Substitutions in an antibody Fv designed against a molybdopterin synthase subunit

The target is the molybdopterin synthase sulfur carrier subunit from Betaproteobacteria.

Target sequence: MHIQVKFFASLREKLGVSQMSLDLPHEVKTIGDLRLELAKYSPGWDEIFAPQQNMRAAQHQVMVESTTLLEDGAEIAFFPPVTGG

Starting Fv, with heavy (H:) and light (L:) chains each numbered sequentially: VH: DVQLQESGPSLVKPSQTLSLTCSVTGDSVTHNGWSWIRKFPGNRLEYMGFVNFNGIKYYNPSLKSRISITRDTSKNQYYLDLNSVTTEDTATYYCANVAGEYWGQGTLVTVSA VL: DIVLTQSPATLSVTPGNSVSLSCRASQSVSSSLHWYQQKSHESPRLLIKYASTLESGIPSRFSGSGSGTDFTLSINSVETEDFGMYFCQQRRTELVTFGGGTKLEIK

The two are predicted to dock like this:
Amino acid sequence: MHIQVKFFASLREKLGVSQMSLDLPHEVKTIGDLRLELAKYSPGWDEIFAPQQNMRAAQHQVMVESTTLLEDGAEIAFFPPVTGG
Amino acid sequence: DVQLQESGPSLVKPSQTLSLTCSVTGDSVTHNGWSWIRKFPGNRLEYMGFVNFNGIKYYNPSLKSRISITRDTSKNQYYLDLNSVTTEDTATYYCANVAGEYWGQGTLVTVSA
Amino acid sequence: DIVLTQSPATLSVTPGNSVSLSCRASQSVSSSLHWYQQKSHESPRLLIKYASTLESGIPSRFSGSGSGTDFTLSINSVETEDFGMYFCQQRRTELVTFGGGTKLEIK
């Protein structure tokens, strides 16, 4: 599966990249799986993509949940958690 | 399935450069983070460094400017060069992806006169 | 450098009993703490990722707990195939570090 991933706001700054093109292993099927895959790409990304981080995602510009299936050729966007109060 | 295989010399003389190759099958060397790790006699593991998906590199400061990690995308391989070796560089050398899911079998390199 | 201190250095156990192995970090690594097994003449094998997530294919008798600085690997009902070295690893920073290991041996 081939996808394009974009990072916005403080994620871009923390990661040092704004976008990536990825060929994903067969077992990576959901947005949540993608986060765990991204955590493998550099040391220090573990904490950023950790499942307990309340990171938001969009697929083709539509906000999605971690259980949402990835589409081949998709554009995935990740946003930092909204700190609400 | 992803598989890693180390290759290179088993004996290197002091002051020479240790050069190892990791051959990767089942994934592109451009799609993951790839590490070199060594295990000294006495079971101490040391992370040597990595090259990431973008070709960006990081080296353990304890190795200073002696270490180089490079890759060749056309051969789907990545490499370790460790300059000016001493007997204290004797270890089993492993290639592995950053997440530690896949490891080569390890290669013992002895540095001896 | 983030120093990982594993204890005990050696743990002798009779098969069928349960054990816990400790890993303490010199500063918080949040959940970026991973556990490996290494048997003689084999490469390290990932057991637990992110402190508590069991790697696919690893028996359910292995479990991990902790966060921050104090982490535990537990083996419920040790089997003879479990003897060997166990290492913790942190990847919170680019300078990845390992603990000194715990040797699990037959009593």

However plausible, all structures and binding effects described here are computed, not measured.

Computed for L:T93Y, binding to the target is essentially unaltered. In CDR-L3, L:T93 only grazes target P43 and G44, and the tyrosine likewise only grazes P43. The larger ring apparently finds little extra surface to cover, and the starting design is retained.

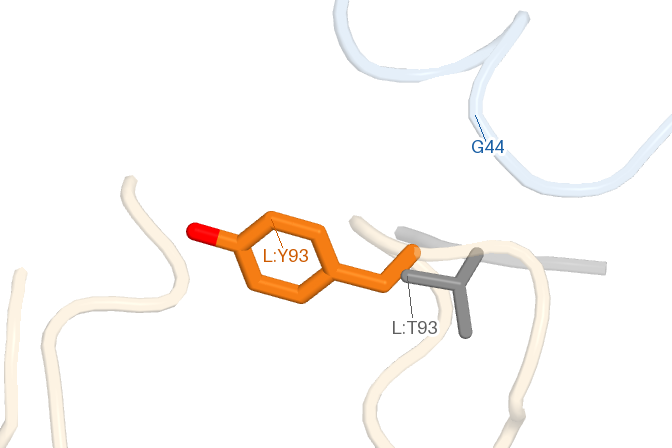
L:T93Y near target G44, with the old side chain in gray, the new one in orange and the target in blue. Throughout, dashed lines are the polar contacts of just the one model drawn; the text counts only contacts that most of the models share.

H:N32E + H:V98W is expected to weaken binding. Beforehand, H:N32 in CDR-H1 lies just within reach of target K40 and Y41, while H:V98 in CDR-H3 rests against K40, S42 and P43. The mutant cannot be placed reliably on the target, so its contacts are unknown. Tryptophan may be too large for the valine's site, or glutamate may be repelled by nearby target E37, but the effects cannot be separated. Neither substitution is kept.

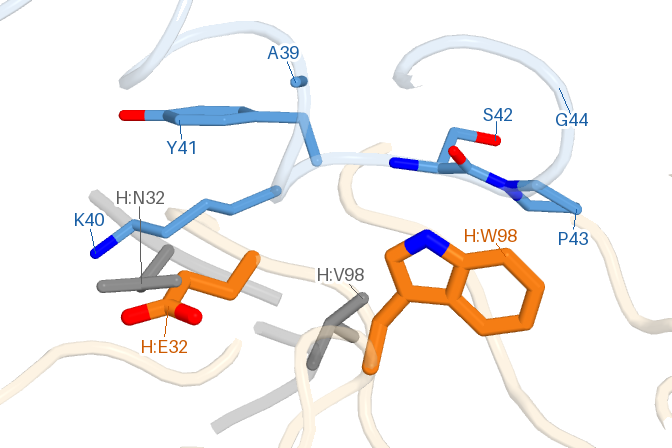
H:N32E + H:V98W with target residues A39 through G44.

The mutant H:N32H is classified by prediction as affinity-enhancing. Where asparagine hardly reaches target K40 and Y41, histidine lies against both and forms a hydrogen bond to E37. The imidazole offers a flat surface together with a hydrogen-bond donor, which probably suits this mixed aromatic and charged patch. Elsewhere, the light chain gains contacts with target E47, A50 and Q52, while some others lapse, including that of H:H31 with target D23. This mutant becomes the best design so far.

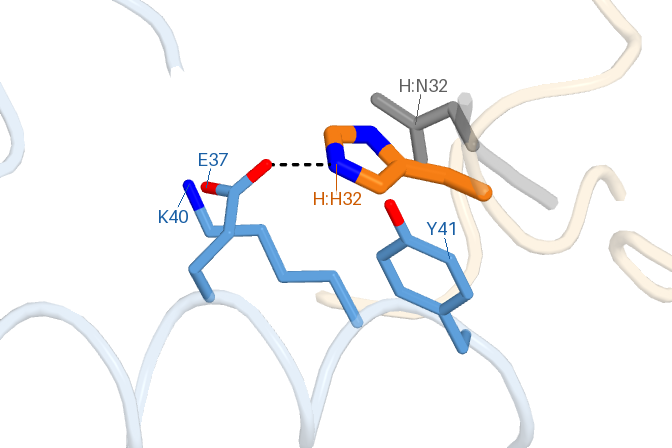
H:N32H with target E37, K40 and Y41.

Here H:F53L + L:R91F sharply lowers predicted binding. In the parent, H:F53 in CDR-H2 sits against the hydrophobic target residues M20, Y41 and W45, and L:R91 in CDR-L3 lies along P43 and D46, forming a salt bridge with the latter. No dependable pose emerges for the mutant. A smaller hydrophobic side chain and the removal of a positive charge could each contribute, and the pair is discarded.

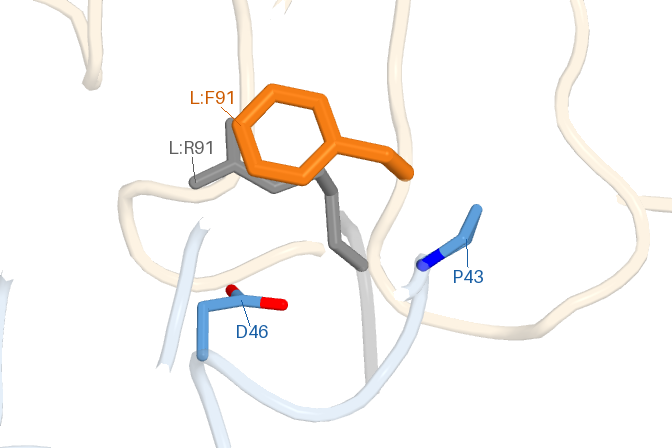
The L:R91F substitution of the double mutant, with target P43 and D46.

Against this target, the H:H32K mutant is modelled to bind about as well as the best design so far. Lysine preserves the contacts with target K40 and Y41 and replaces the hydrogen bond to E37 with a salt bridge. This suggests that the position needs a donor that reaches E37 while covering its neighbors, and that a full positive charge adds little. H:H32 stays.

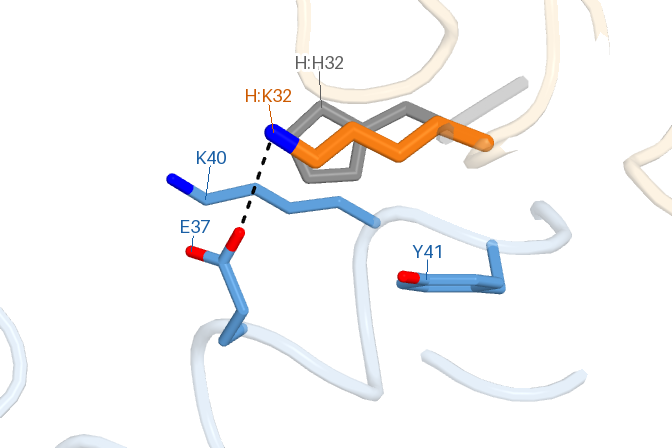
H:H32K with target E37, K40 and Y41.

For H:H32N + L:R91G, the computed result is weaker binding. The return to asparagine removes the hydrogen bond to target E37 and leaves only glancing contact with K40 and Y41. Glycine gives up the salt bridge to target D46 and most of the packing against P43 and D46, and L:S30 also loses contact with target E47. Both substitutions strip away interactions, so neither can be assigned the whole loss. Neither is carried forward.

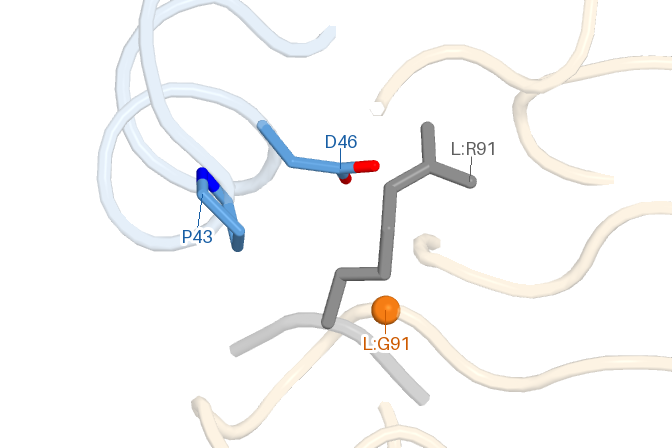
The L:R91G substitution of the double mutant, with target P43 and D46.

L:R91F alone is expected to weaken binding greatly. The arginine's salt bridge to target D46 is no longer possible, and the binding mode becomes uncertain. This substitution is therefore enough to account for the large predicted loss with H:F53L + L:R91F, leaving the effect of H:F53L unresolved. Charge is probably only part of the explanation, since the mutant containing L:R91G also lacks it and suffers less. A rigid, nonpolar ring may additionally fit poorly beside the aspartate. L:R91 is retained.

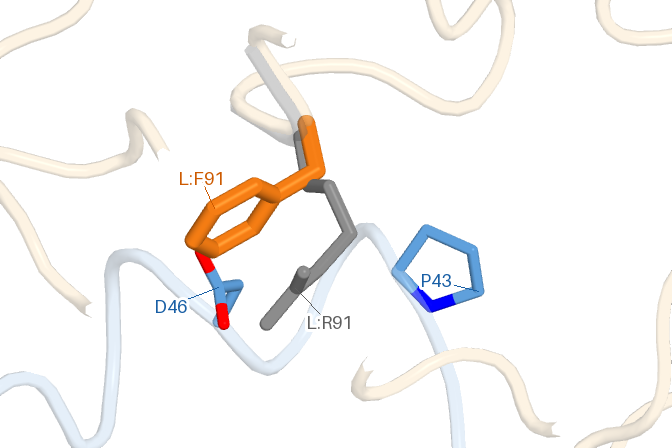
L:R91F laid onto the earlier design's pose, with target P43 and D46.

Here L:S31A keeps predicted binding steady. The CDR-L1 serine both touches target Q52 and forms a hydrogen bond with it, whereas alanine keeps only the nonpolar contact. The bond seems to be worth little, as is common where water can satisfy the same groups. The best design so far is unchanged.

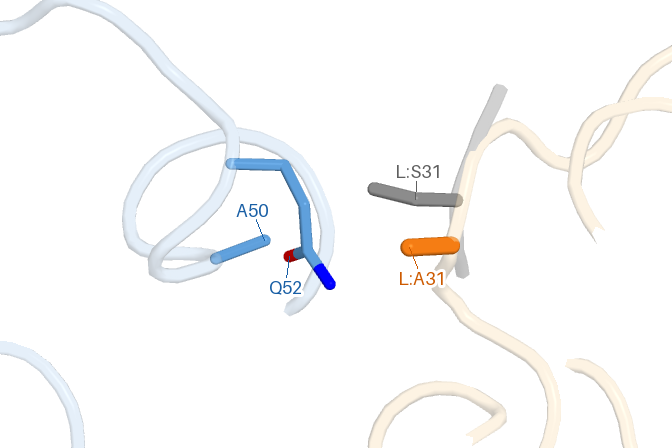
L:S31A with target A50 and Q52.

The mutant H:F50K is predicted to be affinity-reducing. In CDR-H2, H:F50 lies against target P43. Lysine still touches P43 and adds a hydrogen bond to S42, and L:E94 gains hydrogen bonds to target S42 and the G44 backbone, although L:S30 loses contact with target E47. These contacts do not readily explain the decline. An aromatic face may suit proline better than a flexible chain does, and partly burying a charge may cost more than the new bonds repay. The phenylalanine stays.

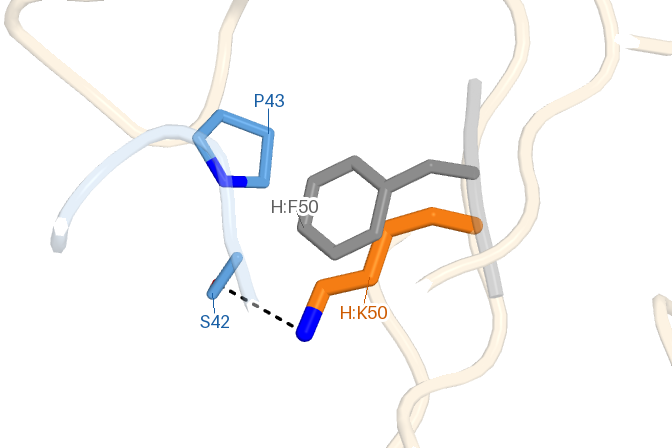
H:F50K with target S42 and P43.

The L:Y50E mutant is modelled as a worse binder than the best design so far. This CDR-L2 tyrosine contacts target L36, D46, A50 and P51, forms a hydrogen bond to D46, and bonds to Q52 through its own backbone. Glutamate retains only the contact with D46, bringing like charges together, and L:S31 also lets go of target Q52. Repulsion and lost surface probably outweigh gains elsewhere, such as a hydrogen bond from L:S30 to target E47. The substitution is dropped.

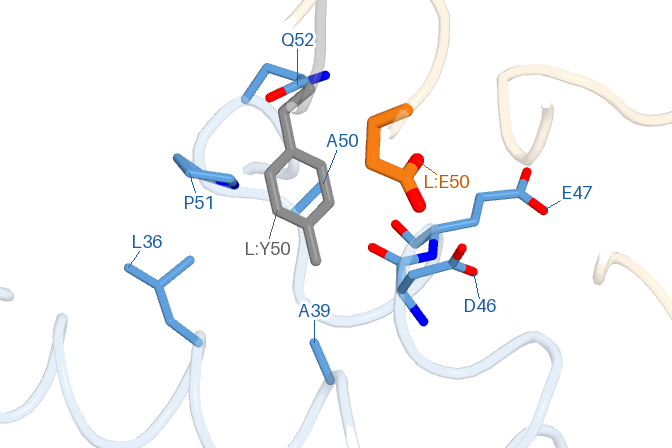
L:Y50E with target residues including L36, D46, A50, P51 and Q52.

Computed for H:N52Q + L:S32Y, binding to the target is tighter. In CDR-H2, H:N52 scarcely reaches target Y41 and S42. Glutamine, longer by a methylene group, rests on Y41 and forms hydrogen bonds to its backbone and to S42. In CDR-L1, tyrosine trades the serine's hydrogen bond to target D46 for packing against D46 and E47.

The surroundings also adjust: the H:H32 backbone bonds to target Y41, H:F50 meets target S42 and H:I56 meets target V17, while H:F53 leaves target M20, Y41 and W45. Greater reach at both sites is a reasonable explanation, although neither substitution is tested alone. Both join H:N32H in the best design so far.

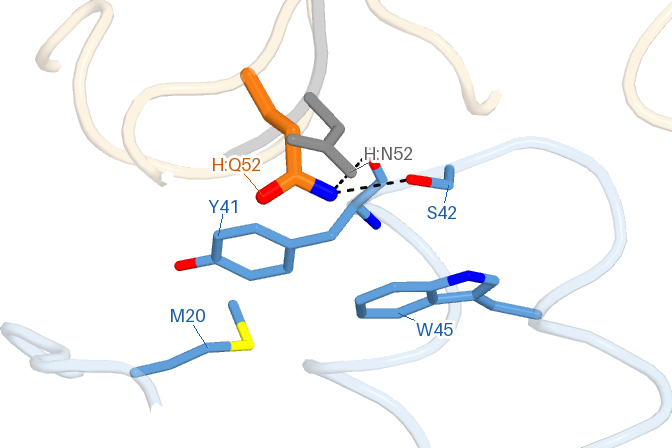
H:N52Q, with the old binder laid onto the new pose and target M20, Y41, S42 and W45 drawn.

H:F50Y + L:Y32G is expected to weaken binding substantially. H:Y50 keeps the contact with target P43 but not that with S42, and L:G32 has only a faint contact with target D46 where the tyrosine covered D46 and E47. The pose shifts, so that H:Q52 and the H:H32 backbone lose their hydrogen bonds to target Y41, while H:F53 returns to target M20 and Y41. The added hydroxyl, the missing light-chain ring or both could be responsible, and the pair is set aside.

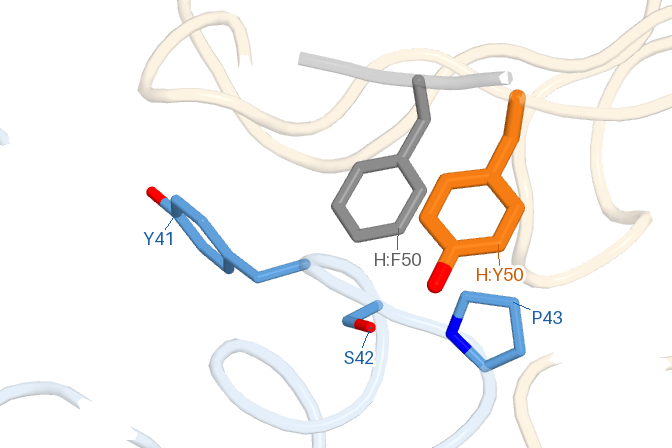
The H:F50Y substitution of the double mutant, with target Y41, S42 and P43.

The mutant H:Q52M + L:Y32Q is classified by prediction as strongly affinity-reducing. Methionine lies against target Y41 and W45 but does not reproduce the glutamine's hydrogen bonds. L:Q32 still contacts target D46 and E47. Although H:F53 gains contacts with target M20, L22 and Y41, H:H32 loses its hold on target E37 and K40. Added hydrophobic contact seems a poor replacement for the heavy chain's polar network, though loss of the light-chain ring may matter too. Neither substitution is kept.

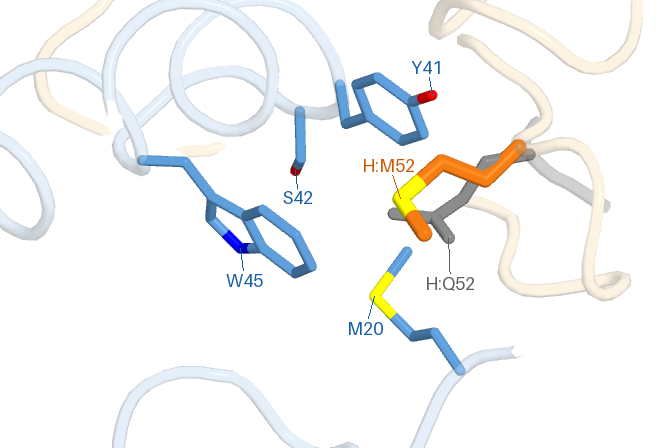
The H:Q52M substitution of the double mutant, with target M20, Y41, S42 and W45.

Here H:H32N + L:Y32R lowers predicted binding by a wide margin. It removes both the histidine that engages target E37, K40 and Y41 and the tyrosine that covers D46 and E47. Arginine might seem a natural partner for those last two acidic residues, but the mutant yields no trustworthy pose. Because H:H32N undoes an earlier gain, the arginine cannot be judged separately. The best design so far stands.

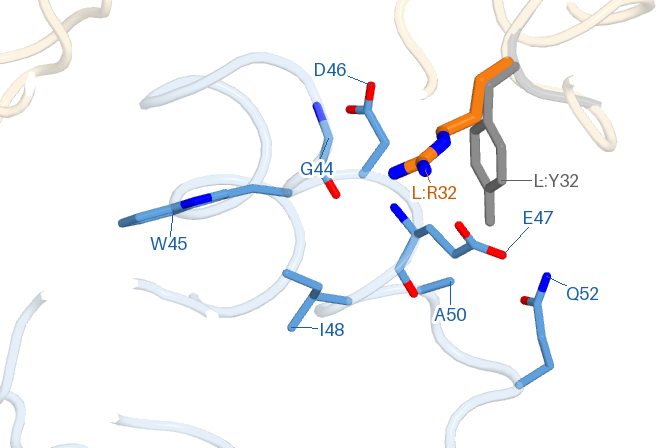
The L:Y32R substitution of the double mutant laid onto the earlier design's pose, with target residues including G44, W45, D46 and E47.

Against this target, the H:H31R mutant is modelled as a better binder than the best design so far. In CDR-H1, H:H31 touches target P25 and forms a hydrogen bond to E37. Arginine keeps the P25 contact and extends to D23, making a salt bridge with its side chain and a hydrogen bond to its backbone. L:R92 also gains packing against target E47, while H:E101 loses its salt bridge to target K40. The long cationic side chain probably helps by recruiting D23 while H:H32 continues to serve E37. The substitution is carried forward.

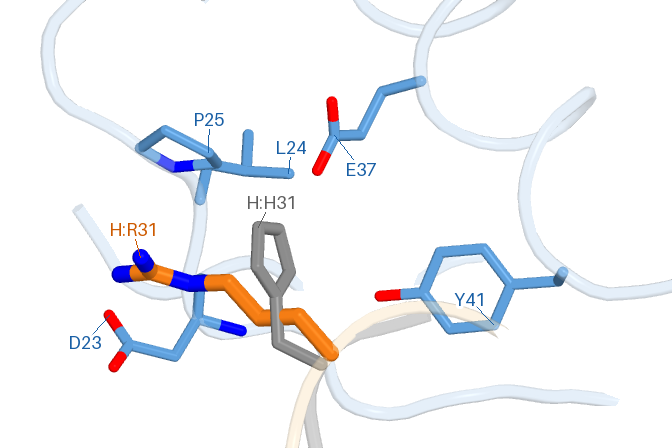
H:H31R with target D23, L24, P25, E37 and Y41.

The best design overall carries H:H31R + H:N32H + H:N52Q + L:S32Y. It is predicted to bind far better than the starting Fv, and its interface is modelled with moderate confidence.

Final sequence: VH: DVQLQESGPSLVKPSQTLSLTCSVTGDSVTRHGWSWIRKFPGNRLEYMGFVQFNGIKYYNPSLKSRISITRDTSKNQYYLDLNSVTTEDTATYYCANVAGEYWGQGTLVTVSA VL: DIVLTQSPATLSVTPGNSVSLSCRASQSVSSYLHWYQQKSHESPRLLIKYASTLESGIPSRFSGSGSGTDFTLSINSVETEDFGMYFCQQRRTELVTFGGGTKLEIK

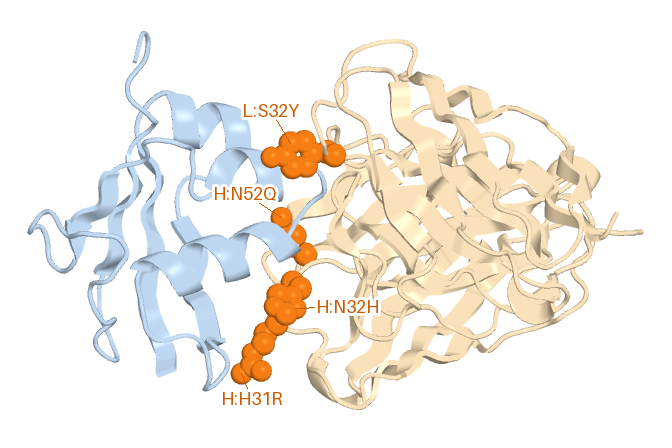
The whole final complex, with the target in pale blue, the binder in pale orange and side chains that differ from the start as orange spheres.

The predictions favor a binder that covers target K40 through G44 and meets the acidic residues on either side with cations, hydrogen-bond donors or tyrosines. On the heavy chain, they favor arginine at H:31 for target D23, and histidine or lysine at H:32 for target E37, K40 and Y41. Glutamine at H:52, bonded to target Y41 and S42, is favored jointly with tyrosine at L:32, which covers target D46 and E47. H:F50, H:V98 and L:V96 supply a nonpolar surface around target P43, while L:Y50 bonds to target D46 and L:R92 pairs with target E47. Arginine remains the preferred residue at L:91, although the final model shows it making a backbone hydrogen bond to target G44 without the earlier salt bridge.

The substitutions tried at L:31 and L:93 make little predicted difference. The predictions disfavor a negative charge at L:50 beside target D46, phenylalanine at L:91 and lysine at H:50. On the less direct evidence of double mutants, they also argue against giving up the hydrogen bonds of H:H32 and H:Q52 or the ring of L:Y32.